# Mutating a minibinder against a PRC-barrel protein

The target is a PRC-barrel domain-containing protein from Bacillaceae.

Target sequence: MKFSDAQQKEVIEATSGQLLGYIVDAEIDKDTGFITSFIVEAQGSYPAFFNKKSETKKIAVQNIAIIGKDVIIVSKNTL

Starting binder sequence: SNMAQFFLGLFYAQLGKTPKEVVAEALKEAGGDKEKALSSFLKDFRSSLERNVDASDDEIEDALEFGSEYFKKVANQ

Here is the predicted structure of the unmutated complex.
Amino acid sequence: MKFSDAQQKEVIEATSGQLLGYIVDAEIDKDTGFITSFIVEAQGSYPAFFNKKSETKKIAVQNIAIIGKDVIIVSKNTL
Amino acid sequence: SNMAQFFLGLFYAQLGKTPKEVVAEALKEAGGDKEKALSSFLKDFRSSLERNVDASDDEIEDALEFGSEYFKKVANQ
């Protein structure tokens, strides 16, 4: 799986089923080279007649439960 | 590959342990036998990928190869 493939998956919070958004960036530990967090941008900032700033959330990699074909499931400790 | 490194990091993150901690524990459980420790580590890593990640057999094998080389690197530090 390429990083770009991960970016196409919906990020969903496990308990609520809430769509958190899509991955737009990642933070990397420079010592190990491992991704430590995904930056997830919420879609559908509303209302359409406002130029509302997109909201982002940082999701720690340890909170990823499942990486499926179309979805990434995360736990509620992401905040 | 980039995703092999990501899968390895995910595995360590889900264990809640650093690579040094994981390697040290695997060696202790194997009585200092590096090949036994590595084999046991790779078995656990494969199981995690098969349970938690929609990955092809090739992606799993690439991840295991990267994980093997990284395990050896940490063990030699």

All structures and binding changes here are computed predictions, not laboratory measurements.

## 1. Met3 to Ile, Tyr70 to Met

In predicted binding, the mutant with Met3 to Ile and Tyr70 to Met is severely impaired. In the starting binder, Met3 on helix 1 lies against the target's Met1, Lys2 and Phe3, while Tyr70 on helix 4 meets target Phe34. The mutant has no reliable docked position. Branching near the backbone at position 3 or losing the ring at 70 could be responsible. The starting design remains the current lead.

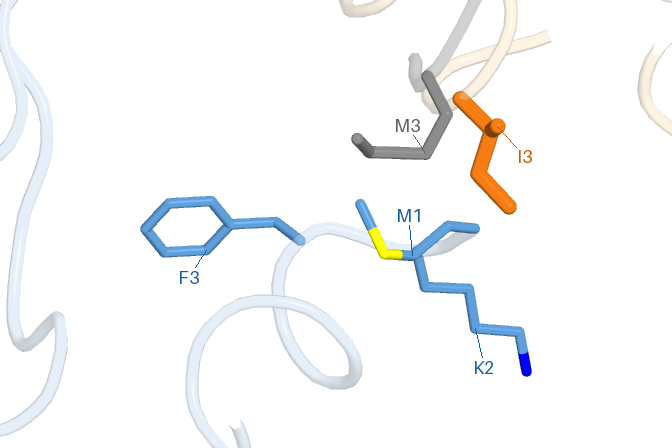
Met3 to Ile, with the old side chain in gray, the new one in orange, and target Met1, Lys2 and Phe3 in blue. These views use one predicted model apiece and draw its polar contacts as dashes; the description keeps to bonds found in a majority of the models.

## 2. Leu8 to Trp, Pro19 to Val

Compared with the current lead, the binder carrying Leu8 to Trp and Pro19 to Val shows a large loss of predicted affinity. Leu8 rests on target Phe34, which Pro19 only grazes. The mutant cannot be placed with confidence; perhaps tryptophan is too bulky for a spot shared with the binder's Tyr12 and Tyr70.

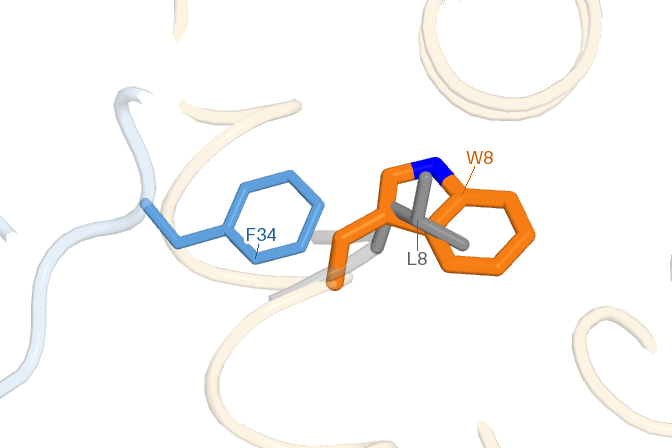
Leu8 to Trp beside target Phe34.

## 3. Gly9 to Tyr, Tyr12 to Phe

Modelled with the target, the mutant with Gly9 to Tyr and Tyr12 to Phe seems a much weaker binder. Gly9 lightly touches target Phe34 and Tyr12 packs against it, but no dependable complex emerges after the swaps. Adding a whole ring at glycine may crowd the interface, although the loss of Tyr12's hydroxyl could also matter.

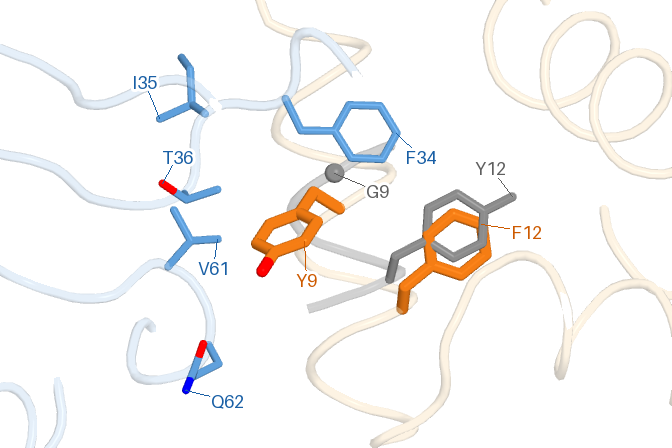
Gly9 to Tyr and Tyr12 to Phe, with target Phe34, Ile35, Thr36, Val61 and Gln62.

## 4. Gln14 to Asn, Tyr70 to Phe

With Gln14 to Asn and Tyr70 to Phe, one would expect weaker binding than the current lead's. Gln14 hydrogen-bonds to the backbone of target Ile64; the shorter Asn only brushes that region. Phe70 keeps the contact with target Phe34. Elsewhere, binder Phe6 trades target Val61 for Met1, and binder Glu59 stops packing on that methionine. Either the lost bond or this rearrangement may explain the decline.

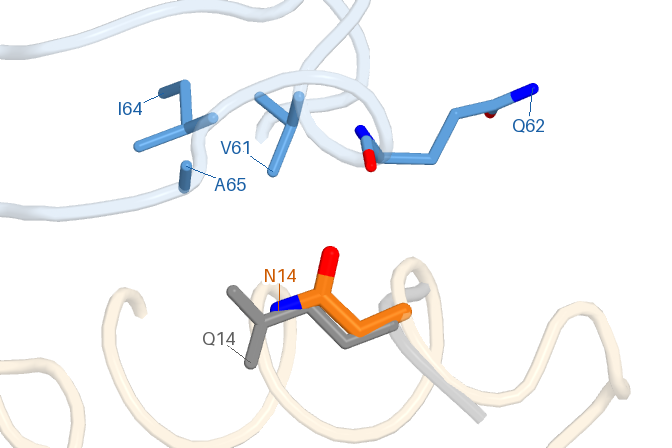
Gln14 to Asn near target Val61, Gln62, Ile64 and Ala65.

## 5. Phe6 to Arg, Leu10 to Met

In this binder, swapping Phe6 to Arg and Leu10 to Met sharply reduces predicted binding. Phe6 nestles among the target's Ile35, Phe38, Val61 and Ile67, and Leu10 adjoins it on target Val61 and Ile64. The mutant's placement is uncertain. Burying a charge among oily side chains is costly, so arginine is the likelier culprit.

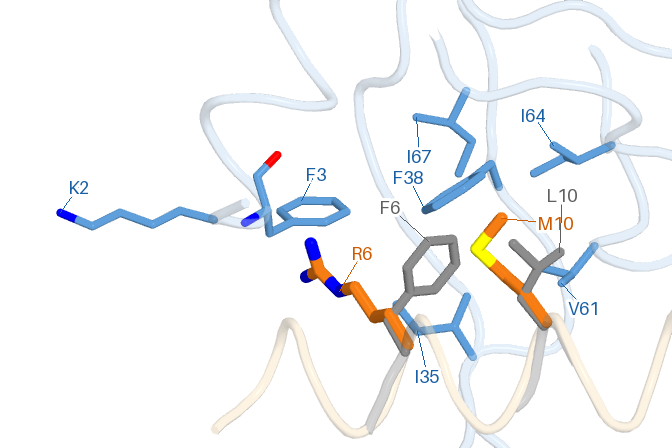
Phe6 to Arg and Leu10 to Met, overlaid on the earlier pose, with target Ile35, Phe38, Val61, Ile64 and Ile67.

## 6. Tyr12 to Glu, Ala13 to Ser

Introduce Tyr12 to Glu and Ala13 to Ser, and you get a steep decline in computed binding. Tyr12 covers target Phe34 and Ala13 sits against target Gln62. The new contacts cannot be read reliably, but both swaps add polarity, and glutamate is probably a poor substitute for a ring against phenylalanine.

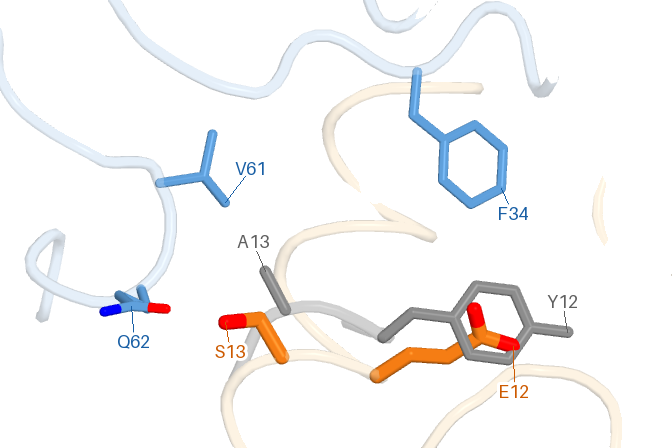
Tyr12 to Glu and Ala13 to Ser, with target Phe34, Val61 and Gln62.

## 7. Leu8 to Met, Ala13 to Leu

Binding-wise, the mutant with Leu8 to Met and Ala13 to Leu is predicted to be greatly impaired. The original residues touch target Phe34 and Gln62, respectively, whereas the mutant finds no convincing fit. Both replacements are hydrophobic, which points to shape: leucine may need more room than position 13 offers.

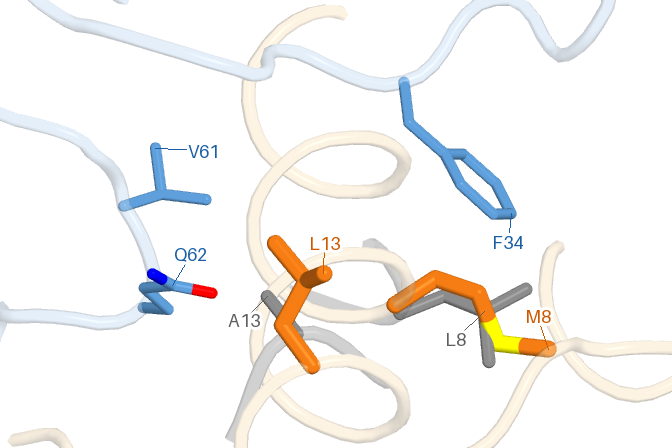
Leu8 to Met and Ala13 to Leu, with target Phe34, Val61 and Gln62.

## 8. Met3 to Phe, Leu8 to Gln

Against the current lead, the binder carrying Met3 to Phe and Leu8 to Gln shows a major loss of modelled affinity. A rigid ring replaces the flexible chain beside the target's first residues, and a polar amide replaces the hydrocarbon on target Phe34. Either could disturb packing, and the complex is too uncertain to tell which.

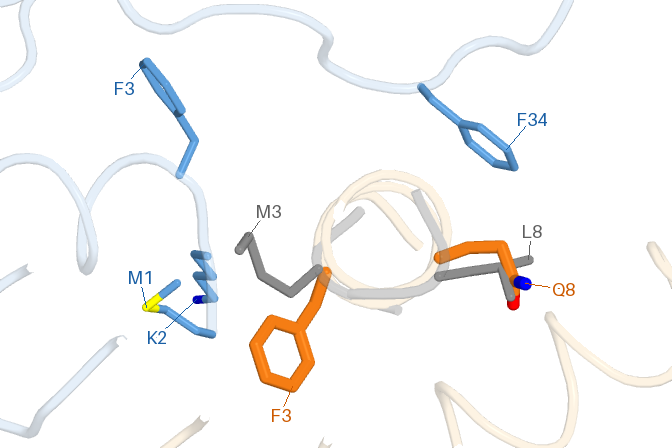
Met3 to Phe and Leu8 to Gln, with target Met1, Lys2, Phe3 and Phe34.

## 9. Phe7 to Met, Ala13 to Met

The mutant with Phe7 to Met and Ala13 to Met appears, as modelled, to bind far more weakly. Phe7 leans on target Met1 and Ala13 on target Gln62; the mutant has no trustworthy pose. Enlarging Ala13 again accompanies a large loss, suggesting limited space, though removing Phe7's ring may contribute.

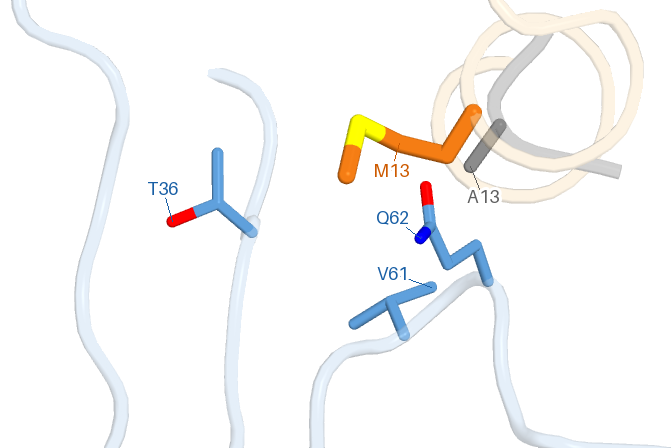
Ala13 to Met near target Thr36, Val61 and Gln62.

## 10. Met3 to Glu, Leu10 to Phe

One would expect the mutant with Met3 to Glu and Leu10 to Phe to bind much more tightly than the current lead. Phe10 retains leucine's contacts with target Val61 and Ile64 and also reaches Ile67, plausibly filling this hydrophobic patch better. Glu3 gives up target Phe3 but stays against Met1 and Lys2, whose positive charge may suit it.

Binder Phe6 also picks up target Met1. The gain comes even though binder Gln14 loses its hydrogen bond to target Ile64, and binder Glu59 its bond and packing with target Met1. Both swaps are carried forward in the new lead.

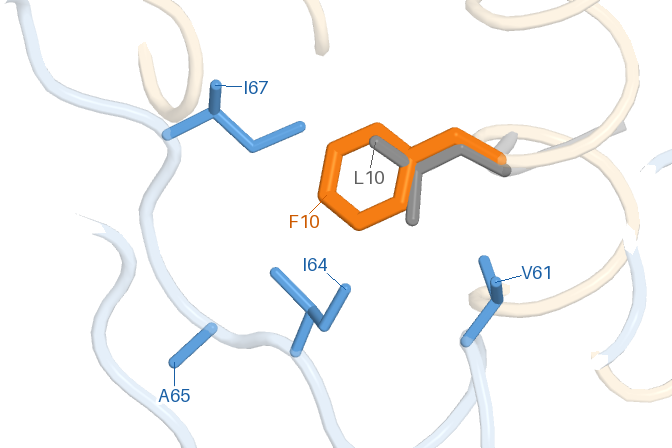
Leu10 to Phe among target Val61, Ile64, Ala65 and Ile67.

## 11. Phe10 to Trp, Val53 to Leu

Swapping Phe10 to Trp and Val53 to Leu reduces predicted binding. Trp10 gains a hydrogen bond to the backbone of target Ile64 but loses contact with target Ile67, which Leu53 still touches as valine does. The binder's Gln14 and Asn52 also gain bonds to the target backbone. Extra hydrogen bonds apparently need not compensate for altered packing.

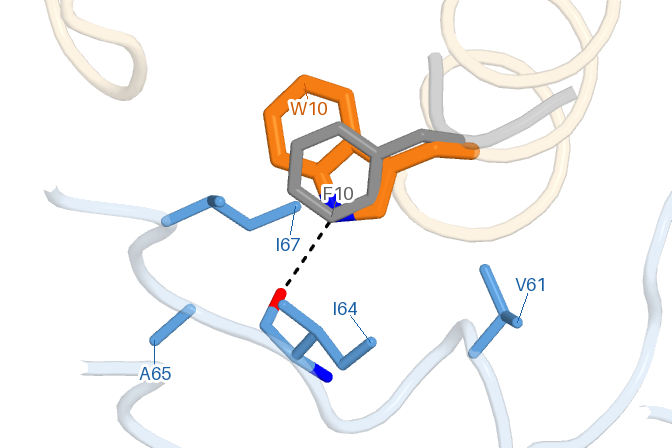
Phe10 to Trp among target Val61, Ile64, Ala65 and Ile67.

## 12. Phe10 to Leu, Glu59 to Asp

Introduce Phe10 to Leu and Glu59 to Asp, and the result is a large drop in predicted binding. Leu10 keeps target Val61 but lets go of Ile64 and Ile67, and Asp59 loses glutamate's faint touch on target Met1. Binder Ala13 slips off target Val61, while the binder's Glu3 and Gln14 gain bonds to the target backbone. Since Glu3 is still present, the ring at 10 probably matters to the earlier gain.

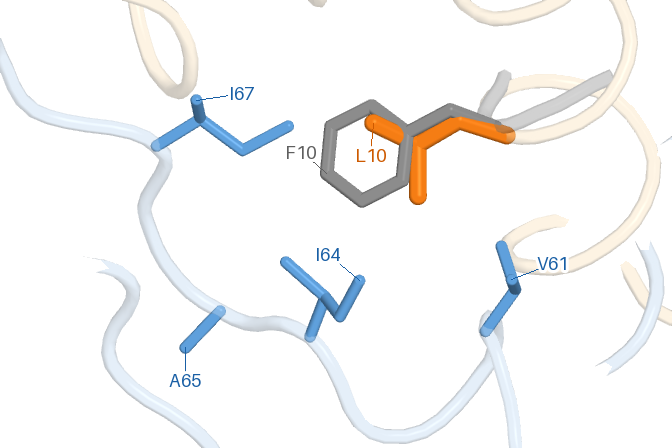
Phe10 to Leu among target Val61, Ile64, Ala65 and Ile67.

## 13. Leu8 to Arg, Phe10 to Tyr

In computed binding, the mutant with Leu8 to Arg and Phe10 to Tyr is heavily impaired. Arginine brings a charge to where Leu8 meets target Phe34, and tyrosine adds a hydroxyl to the ring lying on target Val61, Ile64 and Ile67. No reliable complex results, and this mutant alone cannot separate the two effects.

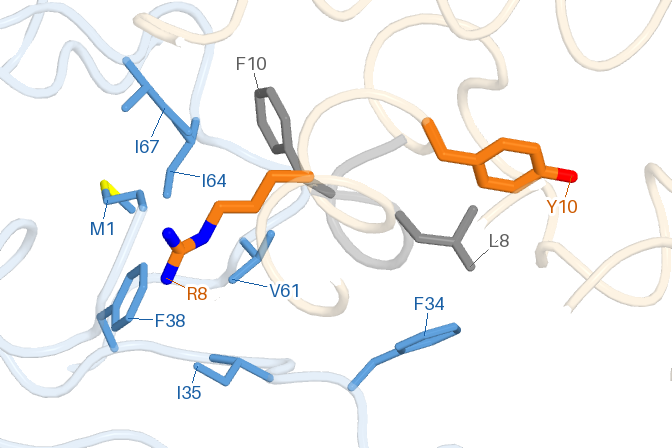
Leu8 to Arg and Phe10 to Tyr, overlaid on the earlier pose, with target Phe34, Val61, Ile64 and Ile67.

## 14. Gln5 to Arg, Phe10 to Tyr

Compared with the current lead, the binder carrying Gln5 to Arg and Phe10 to Tyr shows a gain in predicted affinity. Tyr10 preserves the packing on target Val61, Ile64 and Ile67 and adds hydrogen bonds to the backbone of Ile64 and Ala65. Arg5 keeps glutamine's bond to the backbone of target Thr32 and its contact with Phe34, but rests against target Gly33 instead of bonding to it.

Tyrosine seems to add polar contacts without sacrificing the hydrophobic fit, which makes Arg8 the likely problem in mutant 13. Both swaps join Glu3 in the current lead.

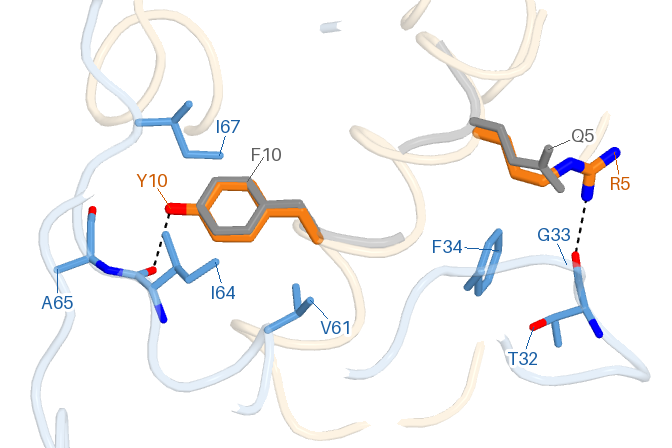
Gln5 to Arg and Phe10 to Tyr, with target Thr32, Gly33, Phe34, Val61, Ile64, Ala65 and Ile67.

## 15. Tyr10 to Ala, Ala13 to Pro

Modelled with the target, the mutant with Tyr10 to Ala and Ala13 to Pro looks a far weaker binder. Alanine lacks the ring and hydroxyl that Tyr10 uses, while proline may distort helix 1 where Ala13 meets target Val61 and Gln62. Either could explain why no clear docking emerges.

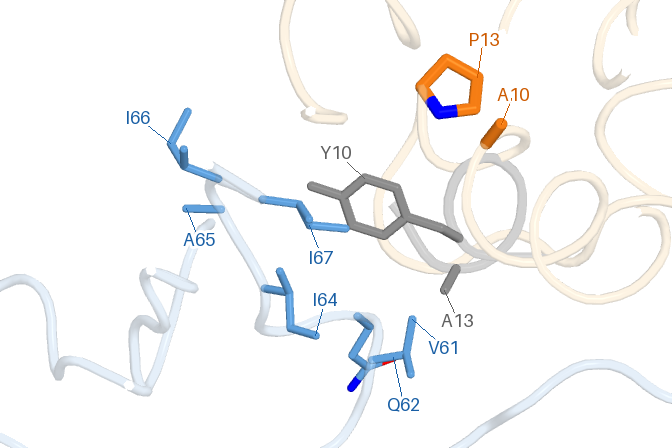
Tyr10 to Ala and Ala13 to Pro, overlaid on the earlier pose, with target Val61, Gln62 and Ile64 through Ile67.

## 16. Gly9 to Val, Asp54 to Glu

With Gly9 to Val and Asp54 to Glu, one would expect much weaker binding than the current lead's. Asp54, in a binder loop, pairs backbone to backbone with target Ile67 and lies against Gly68 and Lys69. The mutant's position is unresolved. A longer side chain might unsettle that loop, or valine might crowd the space by target Phe34.

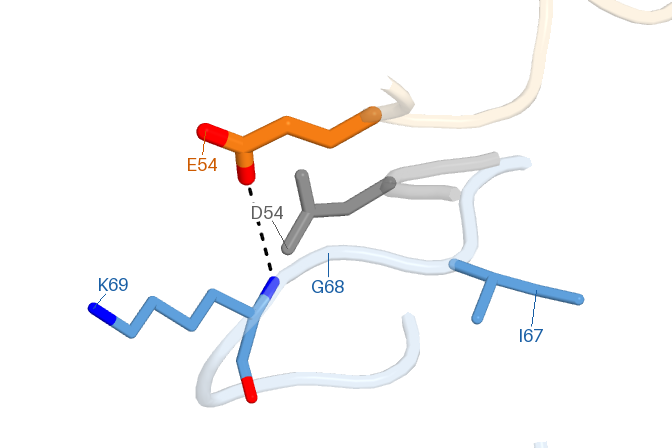
Asp54 to Glu beside target Ile67, Gly68 and Lys69.

## 17. Tyr10 to Leu, Asp62 to Glu

In this binder, swapping Tyr10 to Leu and Asp62 to Glu greatly reduces predicted binding. Leu10 still touches target Val61 and Ile64, but the Ile67 contact and the hydrogen bonds to Ile64 and Ala65 disappear. Binder position 62 makes no lasting target contact either way, so the loss most likely comes from position 10.

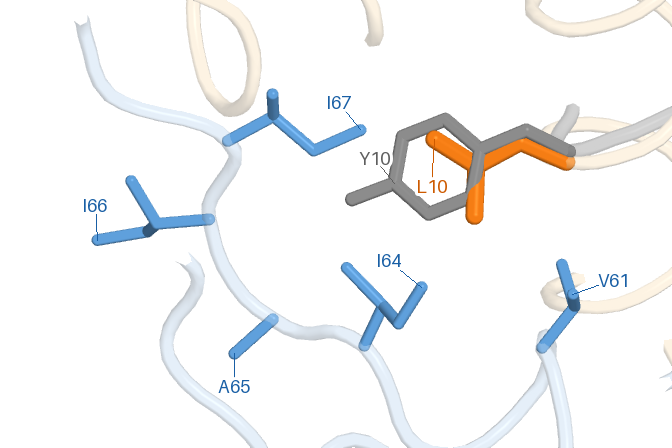
Tyr10 to Leu among target Val61 and Ile64 through Ile67.

## 18. Arg51 to Phe, Val53 to Met

Introduce Arg51 to Phe and Val53 to Met, and computed binding falls steeply. Phe51 loses arginine's glancing contact with target Ile66, and Met53 only skims target Ile67, where valine packs. Binder Glu59 regains its bond to the backbone of target Met1, but that apparently cannot offset the looser fit by the loop.

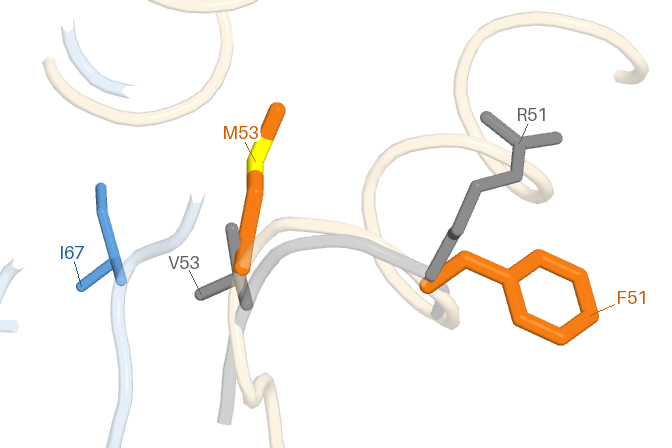
Arg51 to Phe and Val53 to Met, with target Ile67.

## 19. Leu8 to Trp, Asp54 to Ile

Binding-wise, the mutant with Leu8 to Trp and Asp54 to Ile is predicted to be severely impaired. Tryptophan adds bulk by target Phe34, and isoleucine removes a negative charge beside target Lys69. Either could hurt, but without a dependable pose the contacts cannot settle it.

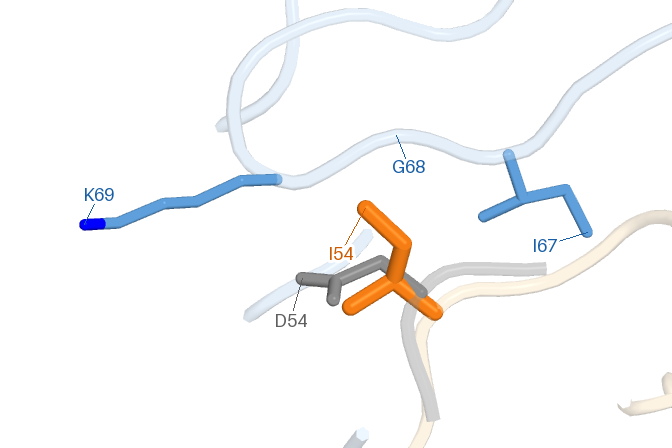
Asp54 to Ile beside target Ile67, Gly68 and Lys69.

## What this target wants from a binder

The best design is mutant 14, which carries Met3 to Glu, Gln5 to Arg and Leu10 to Tyr and is predicted to bind far better than the start.

Final sequence: SNEARFFLGYFYAQLGKTPKEVVAEALKEAGGDKEKALSSFLKDFRSSLERNVDASDDEIEDALEFGSEYFKKVANQ

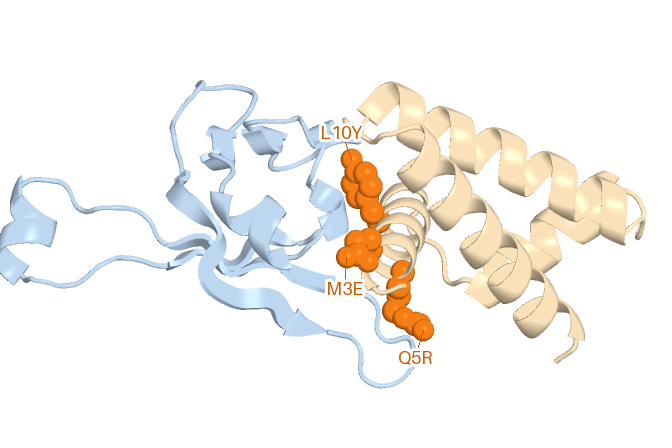
The final complex, with the target in pale blue, the binder in pale orange, and side chains that differ from the start as orange spheres.

The predictions favor aromatic anchors on binder helix 1. Phe6 occupies the hydrophobic patch around target Ile35, Phe38, Val61 and Ile67, with Phe7 nearby on target Met1. The evidence is strongest at position 10, which favors a ring that reaches target Ile67: phenylalanine, or tyrosine with its added bonds to the target backbone. Glu3 and Arg5 are compatible with this fit, though neither is tested alone.

Around target Phe34, the predictions favor keeping the binder's Leu8, Tyr12 and Tyr70, with small residues at Gly9 and Ala13. Along the target strand bearing Ile67, they favor the backbone pairing of binder Asn52 and Asp54, with compact Val53 between them.

Because the swaps all come in pairs, the cautions are inferences: avoid charge at binder positions 6, 8 and 12, added bulk at 8, 9 and 13, loss of the ring at 10, and changes to the loop at 53 and 54.